Biochemist: The target is the DUF3127 domain-containing protein from Clostridium.
Target sequence: MNEFEVLGIVTGVSKKSGRAYTMLHLTRDFTESNSQIRQGKECLTQFIDGPVPSGVYAGSTVQFEYTIGDNGYPKVCGVQAI
Starting nanobody sequence: QVQLVESGGGSVQAGGSLRLSCAASGRTFSIKEMAWFRQAPGKERENVAVIILSDGTTYYAESVKGRFTISRDNAKNTVYLQMNSLKPEDTAVYYCAANRQLSLSPGEEEVYDYWGQGTQVTVSS

Predicted complex (target, then binder):
Amino acid sequence: MNEFEVLGIVTGVSKKSGRAYTMLHLTRDFTESNSQIRQGKECLTQFIDGPVPSGVYAGSTVQFEYTIGDNGYPKVCGVQAI
Amino acid sequence: QVQLVESGGGSVQAGGSLRLSCAASGRTFSIKEMAWFRQAPGKERENVAVIILSDGTTYYAESVKGRFTISRDNAKNTVYLQMNSLKPEDTAVYYCAANRQLSLSPGEEEVYDYWGQGTQVTVSS
């Protein structure tokens, strides 16, 4: 299971549902399948229902636990700050 | 910066097929994933399918698995939704959506920065 470094945290309220959400901006090492030169880290995001998870801040390292959500897609059910 | 235009909507009998297209234009080199959503009258908009453009990974809502296929044209920033075995409950306005940041959260509306105007699909019994 990959570790992610948290670079940024955005919180908001969904216009559709009215519920609070958190968007984490993350980095990880690039995955392989490389026909090109890559440098640095891959940047990506993780949407989370609700407020900023406990122990998570910009600069922290995290891992995610996933479950299958109501729509059949992966949904975060746990965040472990390491 | 990015415009999305859906096409291919229309009316069809139950059991029939339609193929939707979503053409992206503008600063398309930055698009990381594209998705189809739909909204039936009186219902919330829901994700139907997602494709990750870098590796072709796809996701499907349970309600459409085995019947719908999302795909892309490698030569163009165009994605398709092949809809087979259509049912009346598939009647909706279908929207194309895109984002420029790779996401671990496929299908979440808040992830997508760009949206098309929609195309109507009507499935009659």
The structures here, and every effect on binding, come out of a structure prediction model; none was measured at the bench.

Biochemist: Numbering each chain sequentially as shown, take p.Glu110Met first. The binder's Glu110 is in CDR3, where it hydrogen-bonds to target Ser14 and rests against target Tyr21 and Phe47. What happens when the charge goes?

Structural biologist: This mutant is neither favored nor disfavored by the calculation, so the parent sequence stays as it is. Met110 gives up the bond to Ser14 but still covers Tyr21 and Phe47. Probably methionine's nonpolar contact with those two aromatic rings makes up for the lost polar one.

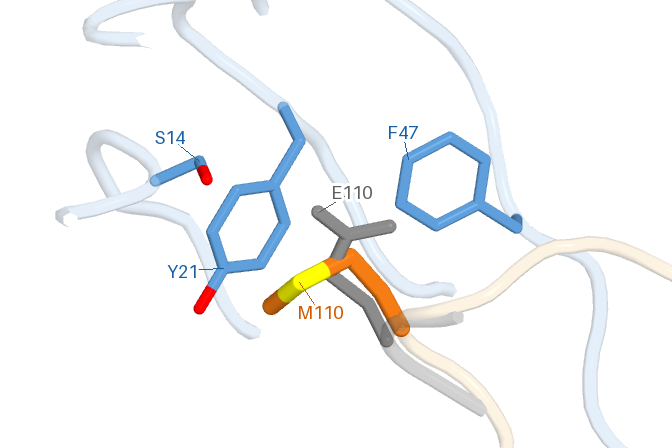
Binder mutation p.Glu110Met beside target Ser14, Tyr21 and Phe47, with the old side chain in gray, the new one in orange and the target's residues in blue. In every panel, a dashed line is a polar contact in that particular model; the discussion ignores those that don't recur across predictions.

Biochemist: Next is p.Leu104Ala, also in CDR3. Leu104 lies against target Phe4, Leu44 and Gln46, and its backbone pairs with that of target Thr45, in a strand.

Structural biologist: The calculation disfavors it. Ala104 keeps the backbone pairing, but its side chain no longer reaches any of those three residues, although the binder's Val111 picks up a contact with target Met23. The likely reason is size: alanine is too short to fill the space leucine occupied.

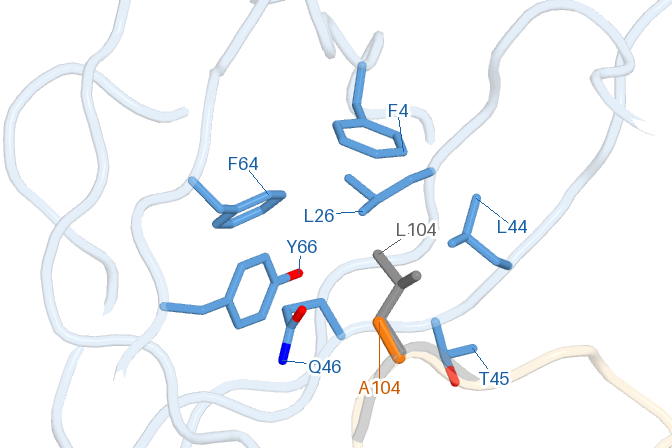
Binder mutation p.Leu104Ala near target Phe4, Leu44, Thr45 and Gln46.

Biochemist: Two residues earlier, p.Leu102Lys puts a positive charge in place of a side chain that touches target Glu42 and Leu44. Leu102 also pairs with Thr45 through its backbone.

Structural biologist: Here the mutant comes out level with the parent sequence, neither favored nor disfavored, and leucine stays. Lys102 forms a salt bridge with Glu42 and keeps both the contact with Leu44 and the backbone pairing. It also sits near target Arg28, which has the same charge. Attraction to Glu42 and repulsion from Arg28 may roughly cancel.

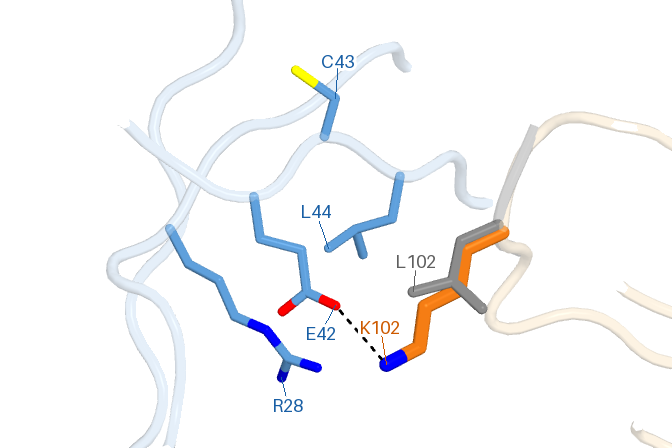
Binder mutation p.Leu102Lys near target Arg28, Glu42 and Leu44.

Biochemist: Back at position 104, consider p.Leu104Arg, which swaps the side chain against Phe4, Leu44 and Gln46 for a long, charged one.

Structural biologist: That mutant is strongly disfavored by the calculation. Arg104 still touches Phe4, and it gains contact and a hydrogen bond with target Tyr66, while the backbone pairing with Thr45 survives. Contact with Leu44 and Gln46 is gone, however, and the new charge lies close to Arg28. Like charges repel, which probably costs more than the new bond returns.

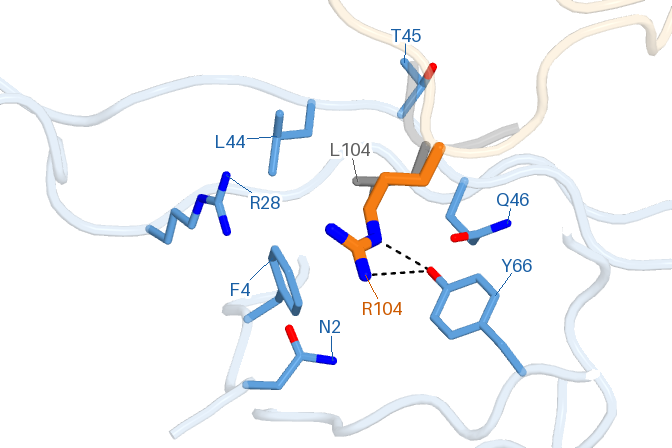
Binder mutation p.Leu104Arg near target Phe4, Arg28, Leu44 and Tyr66.

Biochemist: Between those two leucines sits Ser103, which makes only slight contact with target Thr45. The mutation is p.Ser103Thr, adding one methyl group.

Structural biologist: It is favored by the calculation, and threonine is carried forward into the parent sequence. The Thr103 side chain now hydrogen-bonds with Thr45, to its backbone as well as its side chain. The backbone bond from the binder's Ala61 to target Tyr73 drops out. Since serine has the same hydroxyl, the bulkier threonine may simply hold that group in a better place.

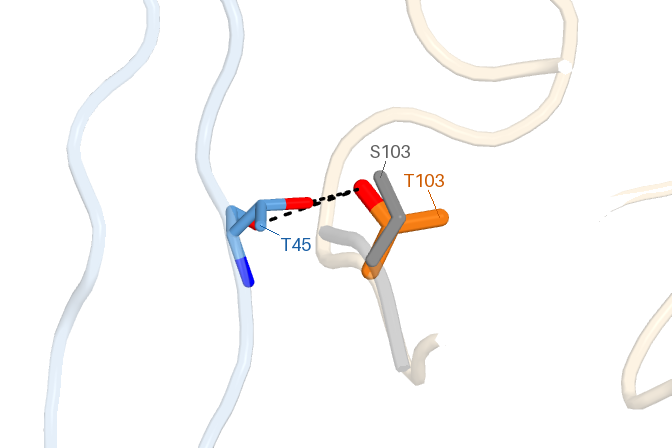
Binder mutation p.Ser103Thr beside target Thr45.

Biochemist: With Thr103 in place, what does p.Leu104Thr do? The leucine still contacts Phe4, Leu44 and Gln46 and pairs with Thr45 through its backbone.

Structural biologist: The calculation strongly disfavors this mutant, and the model does not settle on a reliable placement for it, so there are no new contacts to read. Threonine is smaller and more polar than leucine, a poor match for a site lined partly by Phe4 and Leu44.

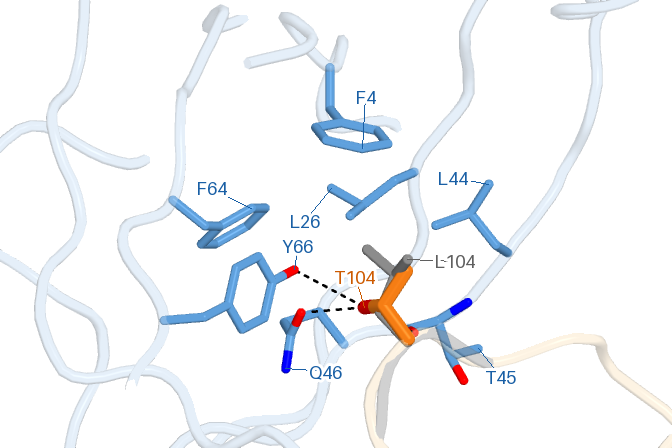
Binder mutation p.Leu104Thr near target Phe4, Leu44, Thr45 and Gln46.

Biochemist: Then a nonpolar side chain of similar bulk at the same place: p.Leu104Met, replacing the leucine that touches Phe4, Leu44 and Gln46.

Structural biologist: Disfavored by the calculation, though not as heavily as threonine. Met104 retains all of leucine's contacts, backbone pairing included, and adds target Phe64. The contacts therefore don't explain the result. Perhaps methionine's longer, more flexible chain fits less well than compact leucine.

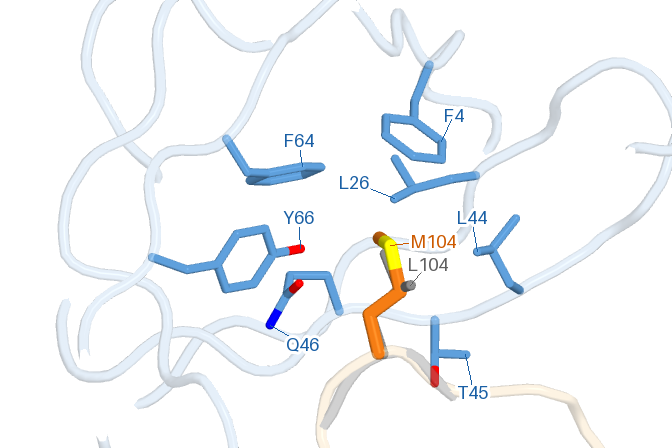
Binder mutation p.Leu104Met near target Phe4, Leu44, Gln46 and Phe64.

Biochemist: Farther along CDR3, Glu108 lies against target Phe47. The mutation p.Glu108His trades its negative charge for an aromatic ring.

Structural biologist: This one is disfavored by the calculation. His108 still meets Phe47, and backbone bonds appear from Ala61 to Tyr73 and between the binder's Glu62 and target Asn71. But Thr103 loses its hydrogen bonds to Thr45, and Ser105 loses the one to the backbone of Phe47. The penalty may thus come from a shift in the neighboring loop rather than from position 108 itself.

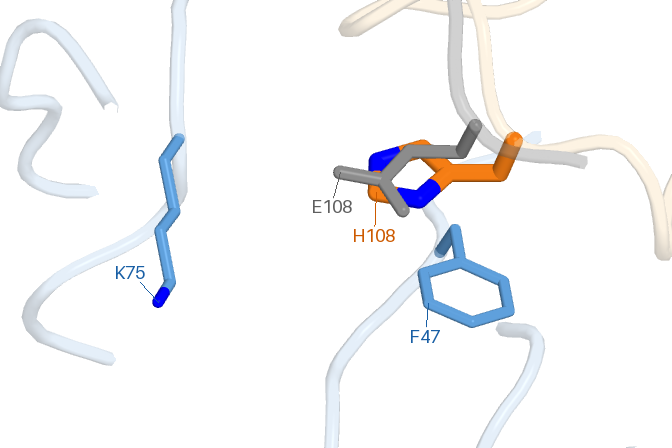
Binder mutation p.Glu108His near target Phe47 and Lys75.

Biochemist: Position 104 again, with p.Leu104Val. Valine is nonpolar like the leucine it replaces, but one carbon shorter; the contacts at stake are Phe4, Leu44, Gln46 and the pairing with Thr45.

Structural biologist: The mutant is strongly disfavored by the calculation, and once more the model finds no placement it trusts. Valine branches close to the backbone and reaches less far, so it probably fills the site poorly. Why it should fare worse than the still smaller alanine isn't clear.

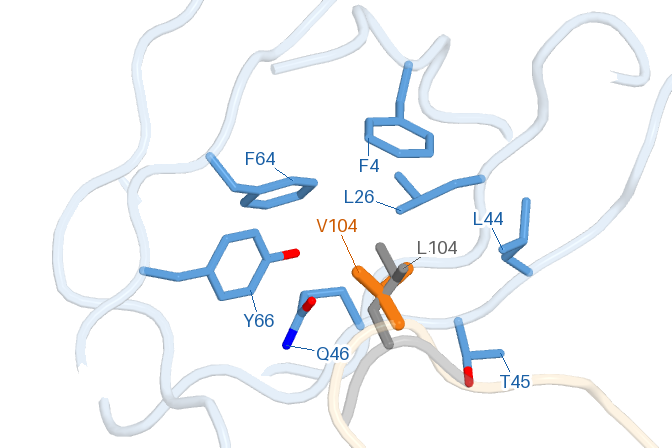
Binder mutation p.Leu104Val near target Phe4, Leu44, Thr45 and Gln46.

Biochemist: A similar change of shape can be made at the other leucine: p.Leu102Ile. Leu102 contacts Glu42 and Leu44 and pairs with Thr45.

Structural biologist: A large effect for a small change, as the calculation strongly disfavors isoleucine. Ile102 holds on to the backbone pairing, yet its side chain leaves both Glu42 and Leu44, and Ser105 loses its contacts with Phe47. Isoleucine is as greasy as leucine, so shape is the likelier culprit.

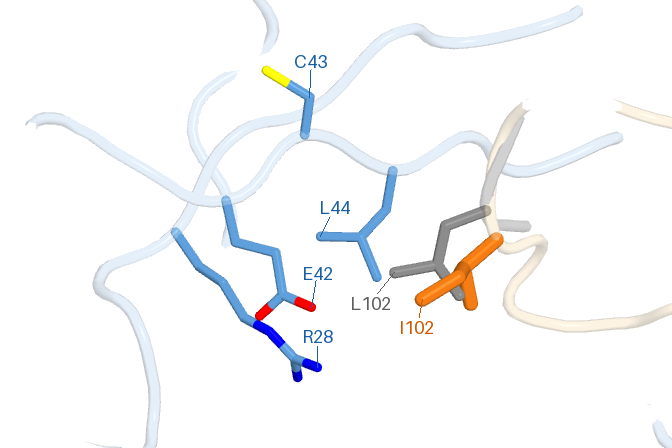
Binder mutation p.Leu102Ile near target Glu42 and Leu44.

Biochemist: Ser105 itself hydrogen-bonds to target Gln46 and, through its side chain, to the backbone of Phe47, whose ring it also touches. What about p.Ser105Asp?

Structural biologist: It is strongly disfavored by the calculation, with no dependable placement of the mutant to examine. Serine is small and neutral; aspartate is bulkier and brings a negative charge next to an aromatic residue. Either could upset this close contact.

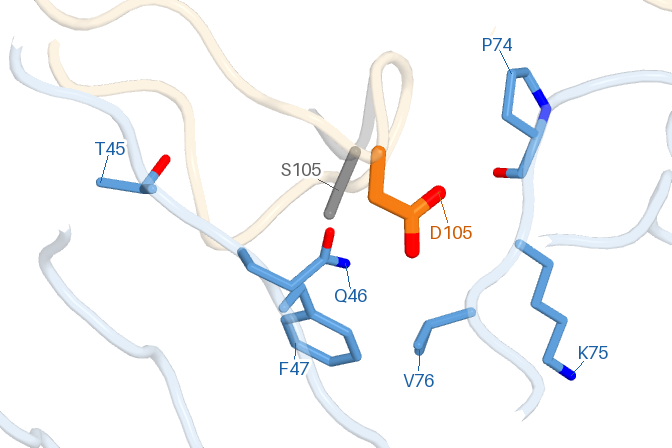
Binder mutation p.Ser105Asp near target Gln46 and Phe47.

Biochemist: At position 110, p.Glu110Asp keeps the charge and shortens the side chain. In the parent sequence, Glu110 bonds to Ser14 and touches Tyr21 and Phe47.

Structural biologist: The calculation disfavors the shorter acid. Asp110 keeps the hydrogen bond to Ser14 and the contact with Tyr21, but no longer reaches Phe47. Elsewhere, Leu102 loses Glu42 while Ala61 regains its backbone bond to Tyr73. Read with methionine, which lost the Ser14 bond at no net cost, this suggests that reaching Phe47 matters more than the charge.

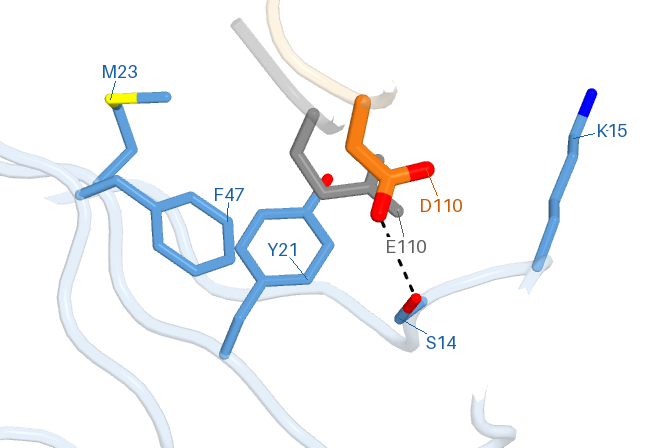
Binder mutation p.Glu110Asp near target Ser14, Tyr21 and Phe47.

Biochemist: Gly107 has no side chain and only grazes target Tyr73. The mutation p.Gly107Asp gives it one.

Structural biologist: Favored by the calculation, so aspartate joins threonine 103 in the parent sequence. Asp107 hydrogen-bonds to Asn71, in a target loop, and lies against Tyr73. Glu62 also pairs with Asn71, backbone to backbone. The simplest reading is that a side chain now occupies a spot glycine left bare.

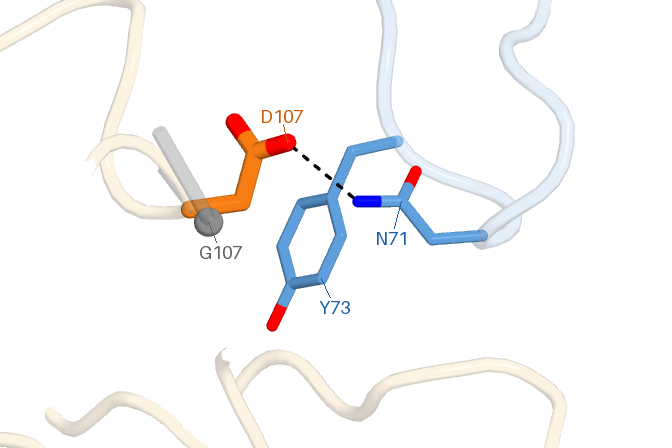
Binder mutation p.Gly107Asp near target Asn71 and Tyr73.

Biochemist: In this new parent sequence, Glu110 still touches Tyr21 and Phe47 but no longer bonds to Ser14. Does the large aromatic side chain of p.Glu110Trp suit those two rings?

Structural biologist: The mutant is strongly disfavored by the calculation, and its position against the target can't be modelled reliably. Tryptophan could in principle stack on aromatic neighbors, so its bulk is the probable problem: methionine, far slimmer, was tolerated here.

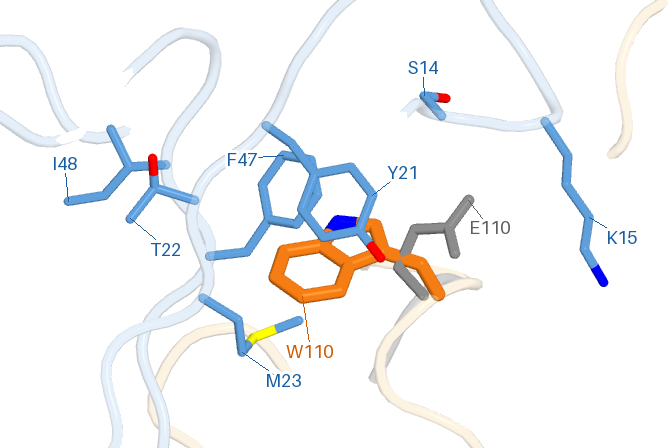
Binder mutation p.Glu110Trp, laid onto the earlier design's pose, near target Ser14, Tyr21 and Phe47.

Biochemist: Lysine at 102 came out level earlier. How does the other long, positive side chain do, in p.Leu102Arg? Leucine's contacts there are still Glu42, Leu44 and the pairing with Thr45.

Structural biologist: Arginine is disfavored by the calculation. Arg102 makes the salt bridge with Glu42 and keeps the backbone pairing, and like lysine it sits near Arg28. Unlike lysine, it loses Leu44. That lost nonpolar contact may be what tips the balance, though lysine was judged before the mutations at 103 and 107 were in place.

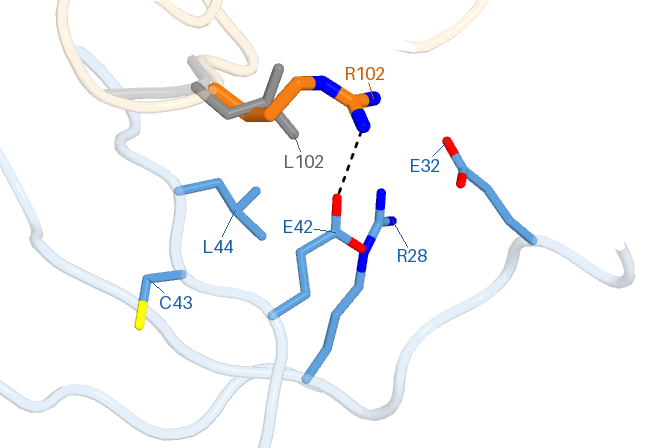
Binder mutation p.Leu102Arg near target Arg28, Glu42 and Leu44.

Biochemist: Asp107 bonds to Asn71 and touches Tyr73. The mutation p.Asp107Glu keeps the charge on a longer side chain.

Structural biologist: The calculation sees no real difference, and aspartate stays. Glu107 loses the bond to Asn71 but still lies against Tyr73. The binder's Pro106 moves off Tyr73, while its Glu109 gains a salt bridge with target Lys16. That new attraction between opposite charges may offset the losses.

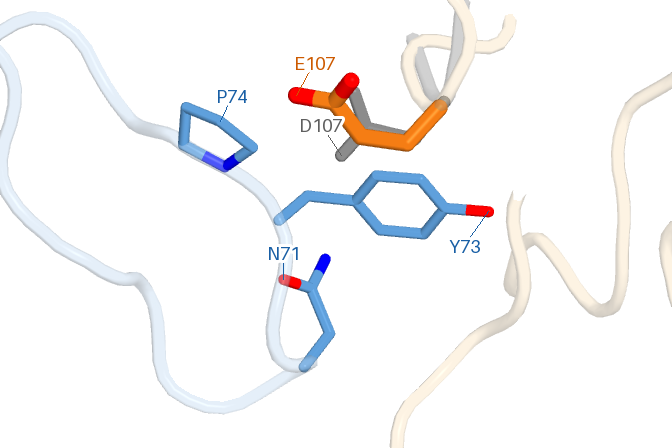
Binder mutation p.Asp107Glu near target Asn71 and Tyr73.

Biochemist: And p.Asp107Phe, which replaces the same contacts with Asn71 and Tyr73 by a nonpolar ring?

Structural biologist: Again the mutant is neither favored nor disfavored, and the parent sequence is unchanged. Phe107 drops the Asn71 bond but spreads over Tyr73 and target Pro74. Around it, Ala61 gains contact with Tyr73 and Leu104 with Phe64, whereas Tyr59 and Pro106 leave Tyr73 and Ser105 loses Gln46. Aromatic contact probably stands in for the polar bond.

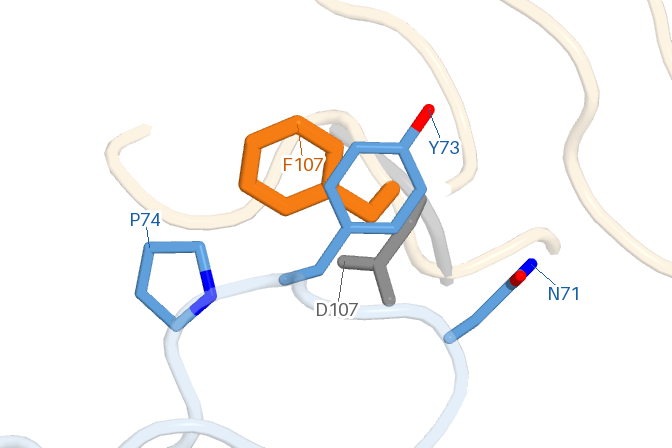
Binder mutation p.Asp107Phe near target Asn71, Tyr73 and Pro74.

Biochemist: Which sequence is the overall best, then?

Structural biologist: The one carrying p.Ser103Thr and p.Gly107Asp together, which the calculation strongly favors over the starting nanobody.
Final nanobody sequence: QVQLVESGGGSVQAGGSLRLSCAASGRTFSIKEMAWFRQAPGKERENVAVIILSDGTTYYAESVKGRFTISRDNAKNTVYLQMNSLKPEDTAVYYCAANRQLTLSPDEEEVYDYWGQGTQVTVSS

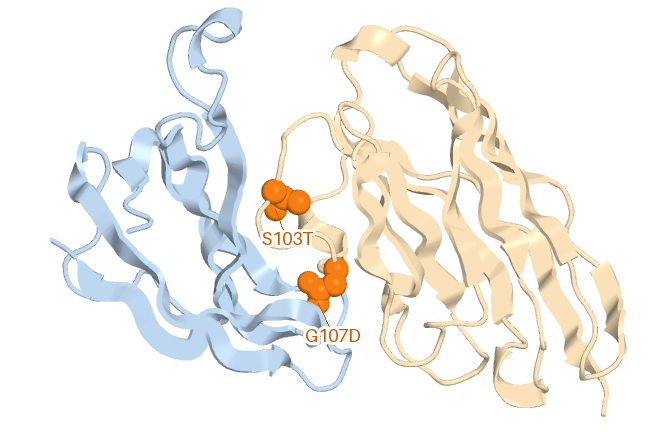
The whole final complex, with the target in pale blue, the binder in pale orange and the side chains that differ from the start as orange spheres.

Biochemist: What does this target want from a binder?

Structural biologist: The predictions favor a CDR3 that lies along the target strand from Glu42 to Phe47, pairing its backbone with Thr45. Position 104 carries much of the interface and calls for leucine: smaller, branched, charged and even methionine side chains are all disfavored there. Position 102 also suits leucine. Lysine is tolerated, but isoleucine and arginine, which both lose Leu44, are not.

Biochemist: And the positions around them?

Structural biologist: Threonine at 103 is favored for its hydrogen bonds to Thr45. Position 105 is best left as a small, neutral serine, judging by aspartate alone. Position 110 needs a side chain of middling length that covers Tyr21 and Phe47. Glutamate and methionine both serve; aspartate falls short and tryptophan appears too big. At 108, glutamate is preferred to histidine, for reasons that remain uncertain.

Biochemist: That leaves the Tyr73 side.

Structural biologist: At 107 a side chain touching Tyr73 is better than glycine. Aspartate, glutamate and phenylalanine come out level, so the bond to Asn71 looks helpful rather than essential. In the framework, Asn47 bonds to Tyr73 and Glu44 sits against Lys16, but neither was varied, so their importance is only suggested. Above all, the predictions advise against adding positive charge near Arg28 without a compensating contact, and against trading away a close nonpolar fit for a new polar bond.